The surface we are looking at belongs to a prealbumin-like fold domain-containing protein from Hoyosella rhizosphaerae. It is a stretch of strands with mixed charged and nonpolar side chains, bordered by a loop that displays a phenylalanine. A minibinder of 68 residues covers it.

Here is the target: MTGDVTFSTSPGVVEVQFVSIDPADTECVAKLRDGVDSFIILDQETAVLDGDGNGTVAFTGLEPGGYWADGTCGDDVFELEQLVVPANGGTGSLDLLMELFDGIFGSS

And here is the starting binder: NPAGGRRQYSRRELEEILEELKREMRRRGLEDMAREVERLARESPSNILAGRQMFERYLREQEAARRQ

This is the structural model for those sequences.
Amino acid sequence: MTGDVTFSTSPGVVEVQFVSIDPADTECVAKLRDGVDSFIILDQETAVLDGDGNGTVAFTGLEPGGYWADGTCGDDVFELEQLVVPANGGTGSLDLLMELFDGIFGSS
Amino acid sequence: NPAGGRRQYSRRELEEILEELKREMRRRGLEDMAREVERLARESPSNILAGRQMFERYLREQEAARRQ
Repeated sequence: MTGDVTFSTSPGVVEVQFVSIDPADTECVAKLRDGVDSFIILDQETAVLDGDGNGTVAFTGLEPGGYWADGTCGDDVFELEQLVVPANGGTGSLDLLMELFDGIFGSS
Repeated sequence: NPAGGRRQYSRRELEEILEELKREMRRRGLEDMAREVERLARESPSNILAGRQMFERYLREQEAARRQ
């Protein structure tokens, strides 16, 4: 395993955090897919990795509901993951927001 | 089992998954699905995993329909 991907959800948003330990990796690609037909790619974002191998992208303006997502860094592809974008007061989103704020303030 | 439960796949592992998927789809007469996953795999290797998810969903739906 040469890296990891973490998906987090909040109302209208899927945020994707990549880490890669392969020094040849300069970017990772996140794909957001339909929740029923996972062949349908709704959106795609490229995260540029920093010097520590970290990158973040977000999909916004999303309707509530189920989605599939995946990520790719270099030659490796992460397992497909099922996500739920909440309608209001998203469950679990507070913990993820706290982590993002810590990352912004603590890691520059 | 060797392919199941993994968080990350190499290009070679994905190609092996693709060939097995196509074989299983064709054995069941799903030629159109096999062609579609092959086409999509050429666009992006991650589409192979989407194809596996779609095939697994198809099998669950067929089993449910048999029980009606």

At the outset, the binder's Arg7 and Tyr9 form backbone hydrogen bonds with the target's Glu79 and Val77. Helix 2 leans on target Phe39, while helix 3 runs across the site.

All the structures and outcomes we will discuss are computed predictions, untested by experiment. Every swap is in the binder, and each design is built on the running best and compared with it.

## Design 1: Leu49Val and Met54Phe

We begin in helix 3, where Leu49 touches target Glu79 and Met54 lies against target Asp37 and Phe39. With both swapped, the design ranks far worse, and no reliable pose emerges. Branched valine may suit the helix poorly, or the rigid phenylalanine may crowd the target's loop.

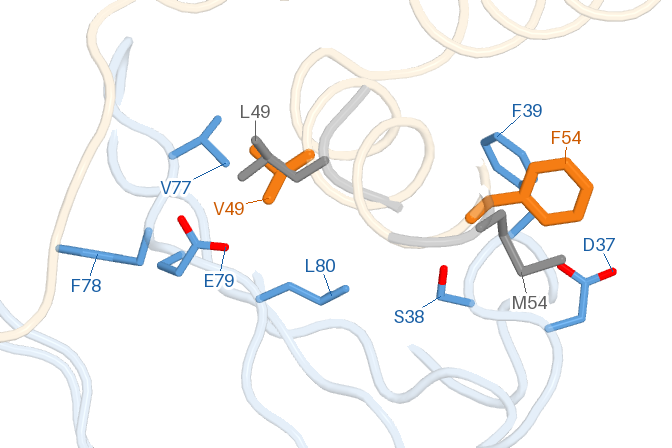
Leu49Val and Met54Phe, with old side chains gray, new ones orange and target residues, including Asp37, Phe39 and Glu79, blue. Dashes in these pictures mark polar contacts in a single prediction; the text goes by what most predictions agree on, which may be fewer bonds.

## Design 2: Leu49Ile and Arg57Tyr

Leu49, beside target Glu79, now becomes isoleucine, and Arg57, which rests on target Val36, becomes tyrosine. Predicted binding is far weaker, with the binder's placement uncertain. Isoleucine branches near the backbone, as valine does, so that could be a shared problem, but neither swap at 49 is tested alone.

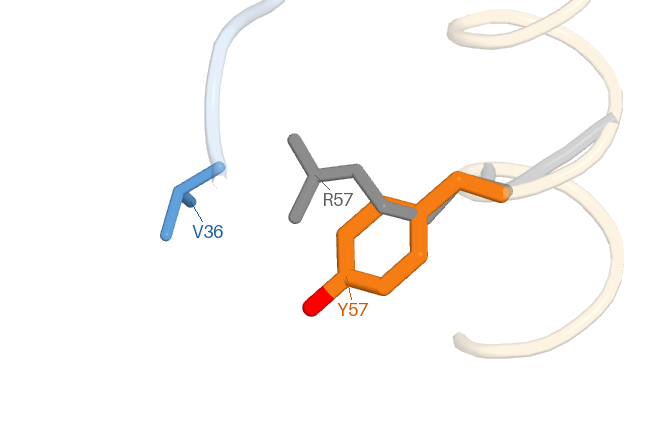
Arg57Tyr near target Val36, overlaid on the earlier pose.

## Design 3: Tyr9His and Gln53Phe

Tyr9, in the binder's opening loop, hydrogen-bonds to target Glu79. Gln53, in helix 3, hydrogen-bonds to target Ser38 and touches target Trp68 and Leu80. This pair of swaps ranks far worse and leaves no trustworthy pose. Phenylalanine cannot make glutamine's hydrogen bond, and histidine may fall short of the glutamate; either could matter.

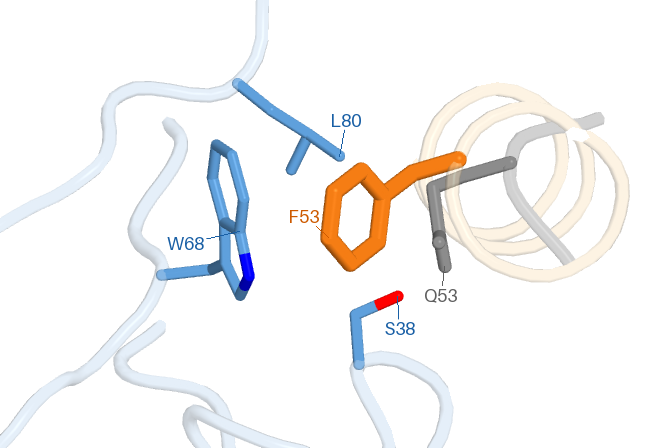
Gln53Phe among target Ser38, Trp68 and Leu80.

## Design 4: Glu36Arg and Met54Leu

Glu36, in helix 2, has no steady partner on the target, while Met54 touches target Asp37 and Phe39. The design ranks better and becomes the running best.

Arg36 now forms a salt bridge with target Asp37 and lies along target Phe39. Leu54 stays against that same ring, and binder Leu49 loses its contact with target Glu79. Turning a negative charge positive near an aspartate is a plausible source of the gain, though the leucine may contribute too.

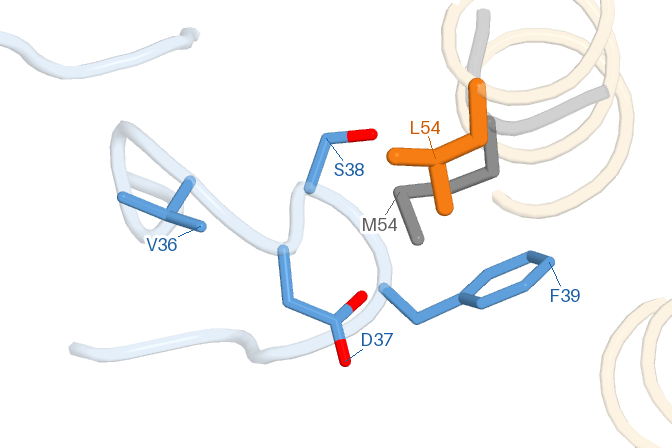
Met54Leu beside the target loop from Val36 to Phe39.

## Design 5: Ser46Asp

Ser46, early in helix 3, hydrogen-bonds to target Arg33. With aspartate there, the ranking is essentially unchanged, so the swap is set aside. Asp46 makes salt bridges with the target's Lys31 and Arg33, but it also sits close to the target's negatively charged Asp70. Attraction and repulsion may roughly cancel.

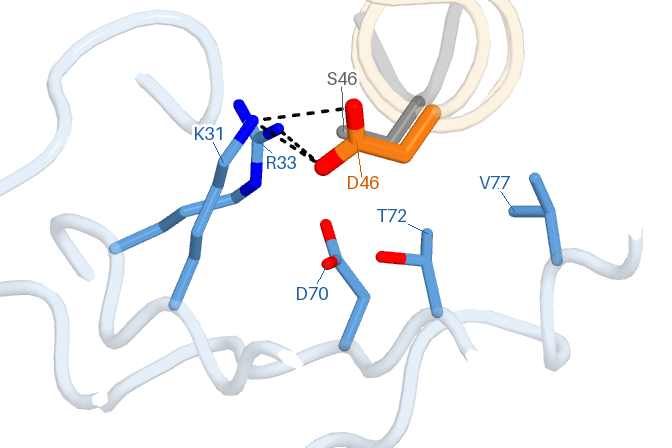
Ser46Asp with target Lys31, Arg33 and Asp70.

## Design 6: Gln8Glu and Arg52Asp

The loop residue Gln8 touches target Thr2 and Phe78 and hydrogen-bonds to the backbone of target Gly3. In helix 3, Arg52 forms a salt bridge with target Glu79. Making both acidic gives a design that ranks worse.

Asp52 has no lasting contact, Glu8 lies near target Asp76, and binder Tyr9 loses its hydrogen bond to target Glu79. This acidic part of the target probably disfavors added negative charge.

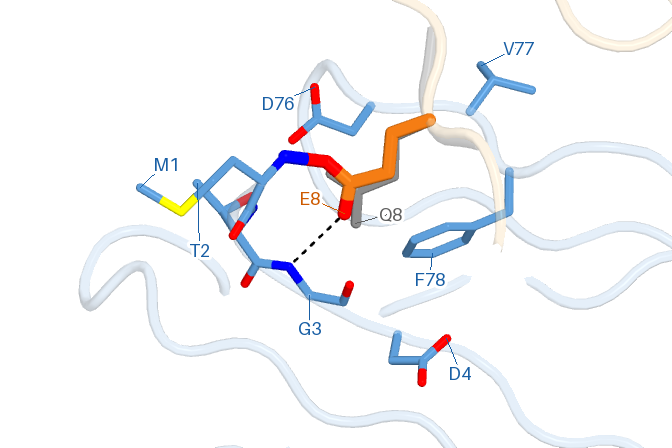
Gln8Glu near target Thr2, Gly3, Asp76 and Phe78.

## Design 7: Leu14Tyr

Leu14 reaches from helix 1 to target Val77. The tyrosine version is predicted to bind more weakly. It still touches that valine, and binder Pro45, Ser46 and Leu49 even gain contacts, so the contacts do not explain the loss.

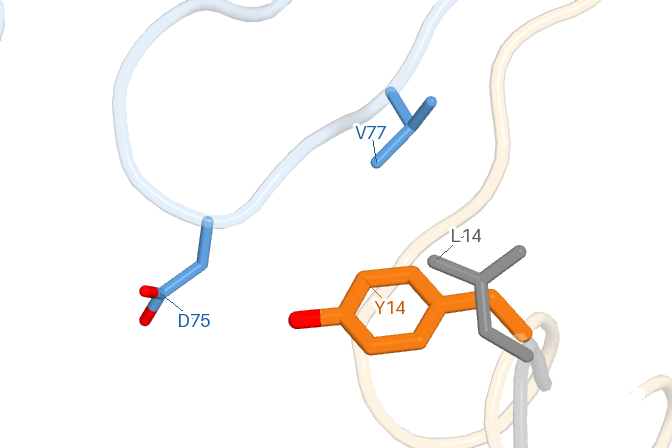
Leu14Tyr beside target Asp75 and Val77.

## Design 8: Leu40Met and Ser46Asp

Leu40, in helix 2, sits against target Phe39, and Ser46 hydrogen-bonds to target Arg33. Together the swaps rank better, and both enter the running best.

Met40 keeps the contact with target Phe39, while Asp46 again pairs with target Lys31 and Arg33. Remember that the aspartate alone made no clear difference on this same background. That points to methionine, by itself or in combination, perhaps because its flexible chain fits the ring more closely.

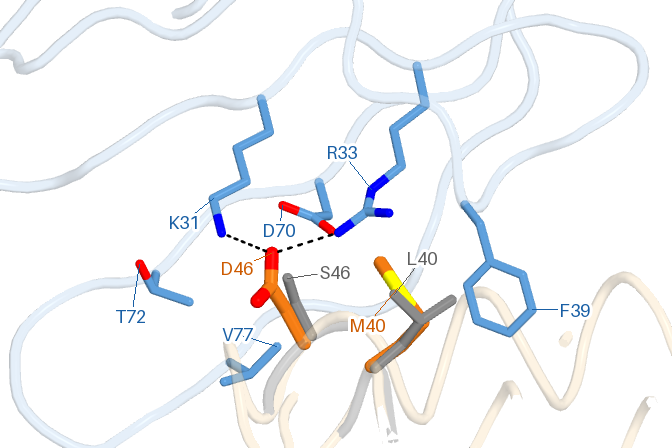
Leu40Met and Ser46Asp with target Phe39, Lys31, Arg33 and Asp70.

## Design 9: Asp46Glu and Gly51Leu

Both positions are in helix 3: Asp46 bridges target Lys31 and Arg33, and Gly51 only grazes target Phe39. The result ranks far worse, without a dependable pose. Glutamate may overshoot the charged cluster, or leucine may need room that glycine never did.

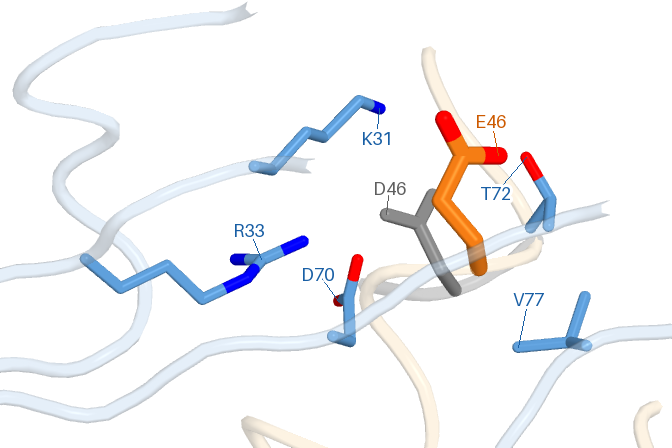
Asp46Glu near target Lys31, Arg33 and Asp70, overlaid on the earlier pose.

## Design 10: Asn47Phe

Next along helix 3, Asn47 hydrogen-bonds to target Arg33. This single swap is predicted to bind far more weakly, and the complex is too uncertain for us to read contacts. A likely reason is that a bulky ring replaces a compact polar partner for the arginine.

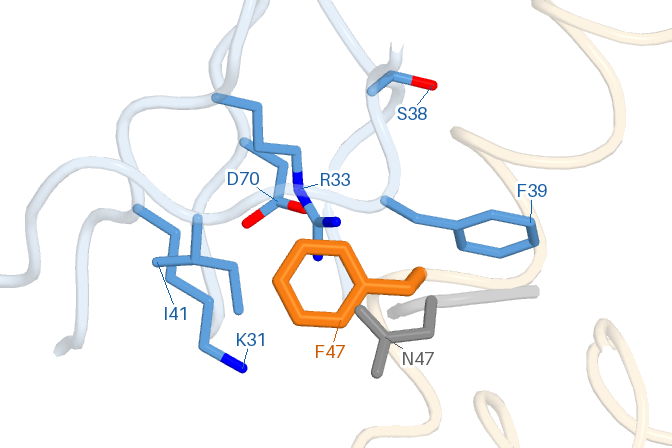
Asn47Phe on the earlier pose, with target Arg33, Ser38 and Phe39.

## Design 11: Asp46Trp and Ala50Trp

Asp46 holds its salt bridges to target Lys31 and Arg33. A turn away, Ala50 nestles against target Ser38 and Phe39, with a backbone hydrogen bond to the serine. With tryptophan at both, the design ranks far worse and has no convincing placement. Lost charge pairing and excess bulk are both plausible causes.

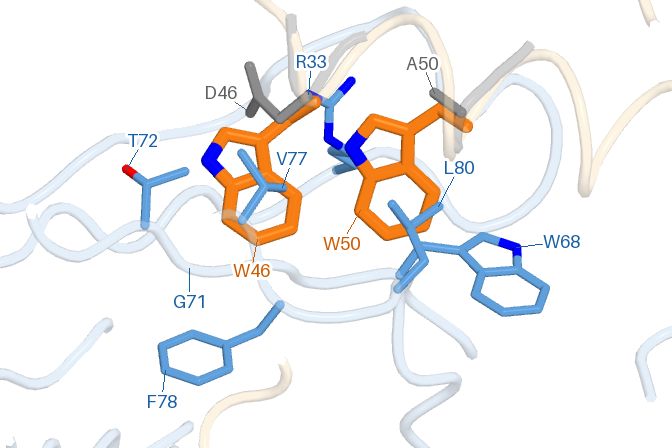
Asp46Trp and Ala50Trp on the earlier pose, near target Arg33, Trp68 and Val77.

## Design 12: Met40Ala

Met40 lies against target Phe39. Trim it to alanine, and the design ranks worse. Ala40 still reaches the ring, but presumably covers less of it than a long nonpolar side chain does.

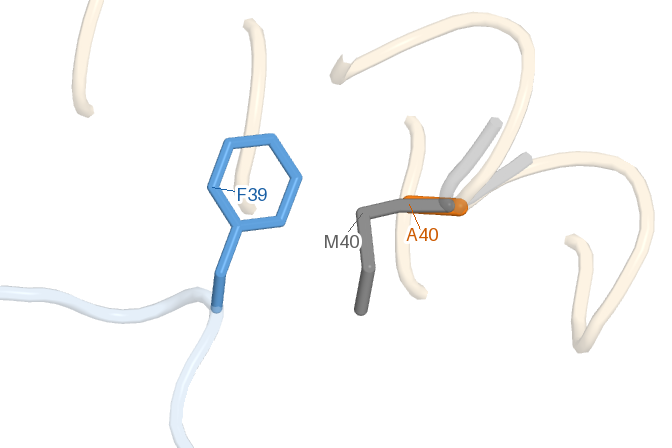
Met40Ala beside target Phe39.

## Design 13: Met25Leu

Met25 sits in helix 1 and has no consistent contact with the target. Here the design is predicted to bind more tightly, and it becomes the running best. Leu25 has no steady contact either, so the interface offers no explanation. Leucine might help the binder's own helices hold their arrangement.

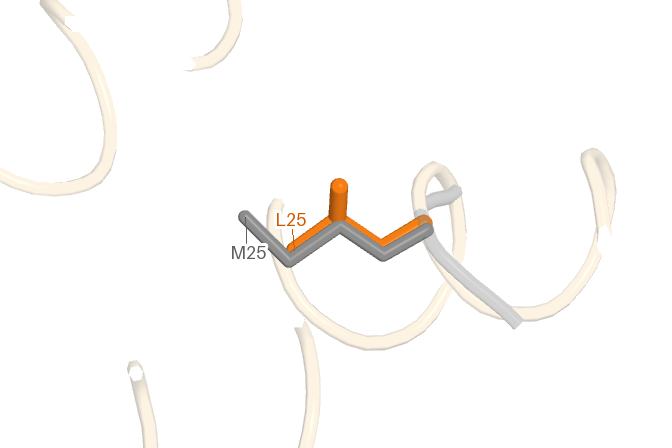
Met25Leu, with no target residue near enough to draw.

## Design 14: Asn47Tyr and Ala50His

Back in helix 3, Asn47 partners target Arg33, and Ala50 fits against target Ser38 and Phe39. Rings at both positions leave the design ranking far worse, with its pose unresolved. They may be too large for a helix face that lies so near the target.

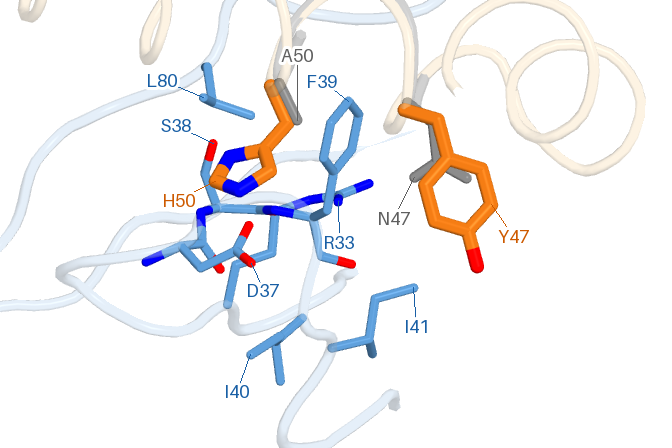
Asn47Tyr and Ala50His overlaid on the earlier pose, with target Arg33, Ser38 and Phe39.

## Design 15: Ala50Asn

Now Ala50 changes alone, at its contact with target Ser38 and Phe39. Predicted binding is far weaker, and no reliable pose is found. Asparagine is only modestly larger, which suggests that this spot has little tolerance for extra size or polarity. That would also fit the tryptophan and histidine designs.

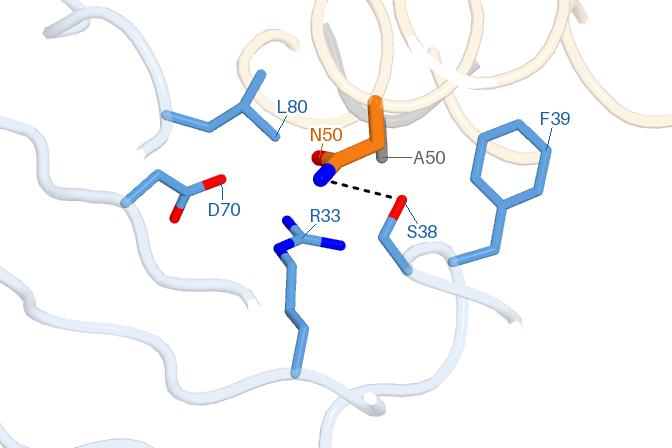
Ala50Asn among target Arg33, Ser38, Phe39 and Leu80.

## Design 16: Leu14Phe and Arg36Val

Leu14 touches target Val77, while Arg36 pairs with target Asp37 and leans on target Phe39. This design ranks far worse, and its contacts cannot be trusted. Valine cannot keep the salt bridge, and phenylalanine may share tyrosine's difficulty at binder position 14.

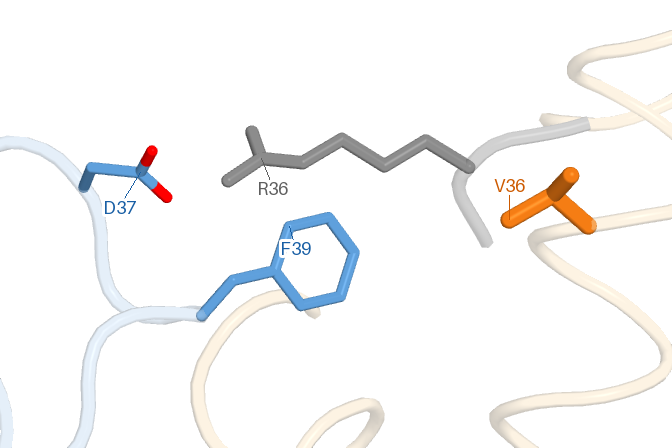
Arg36Val on the earlier pose, beside target Asp37 and Phe39.

## Design 17: Arg36Ile

This time only Arg36 changes, the helix 2 partner of target Asp37 and Phe39. The design ranks far worse, again with no settled pose. So a swap at this position is enough for a large loss, probably because a short, branched side chain supplies neither arginine's charge nor its reach.

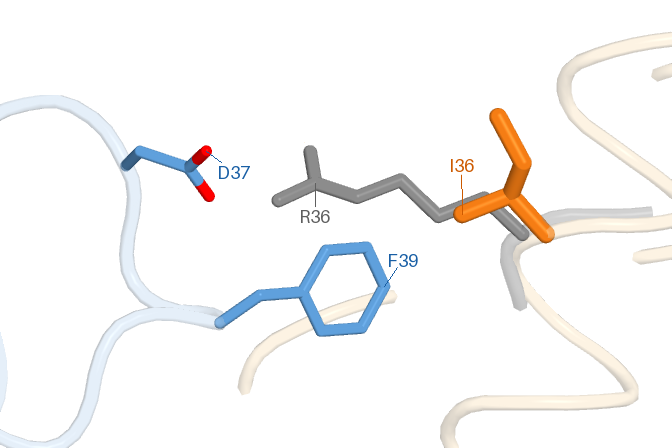
Arg36Ile with target Asp37 and Phe39, overlaid on the earlier pose.

## Design 18: Gln8Met and Tyr9Leu

In the opening loop, Gln8 touches target Phe78, and Tyr9 hydrogen-bonds to target Glu79 and to the backbone of target Val77. The more hydrophobic pair ranks worse.

Met8 spreads over target Thr2, Gly3, Asp76 and Phe78. Leu9 keeps the backbone bond and still touches the glutamate, but no longer hydrogen-bonds to it. That loss may outweigh the added packing, though the swaps cannot be separated.

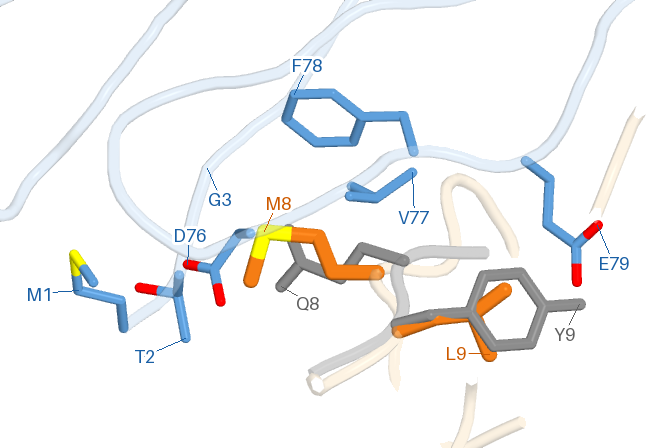
Gln8Met and Tyr9Leu along target Asp76, Val77, Phe78 and Glu79.

## What this target wants

The best overall is design 13, which carries Met25Leu, Glu36Arg, Leu40Met, Ser46Asp and Met54Leu. It ranks far better than the start, and its interface is predicted with confidence.

Here is its sequence: NPAGGRRQYSRRELEEILEELKRELRRRGLEDMARRVERMARESPDNILAGRQLFERYLREQEAARRQ

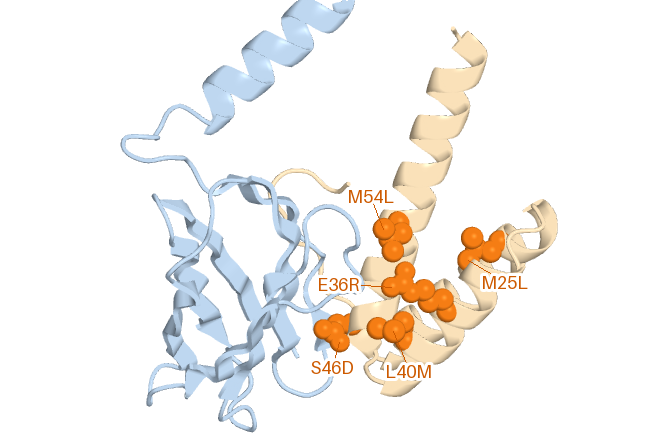
The final complex, with the target pale blue, the binder pale orange and side chains that differ from the start as orange spheres.

The predictions favor a binder that surrounds target Phe39 with aliphatic side chains, here Val37, Met40 and Leu54, and sets a long, positive Arg36 beside target Asp37. On helix 3, they favor a small Ala50 and a compact, polar Asn47. Binder Asp46 pairs with target Lys31 and Arg33, although serine does about as well in the direct comparison.

Along the target's Val77 to Glu79, the favored binder keeps its backbone pairing through Arg7 and Tyr9, with Leu14 on the valine and both Tyr9 and Arg52 engaging the glutamate. It also keeps Gln53 against target Ser38. The evidence for binder positions 9, 52 and 53 comes only from paired swaps. Away from the interface, leucine is preferred to methionine at binder position 25.

As for what to avoid in the binder, the predictions argue against rings at 14 and 47, larger side chains at 50, trimming 40 to alanine, short branched residues at 36, and probably new negative charge facing the target's Asp76 and Glu79.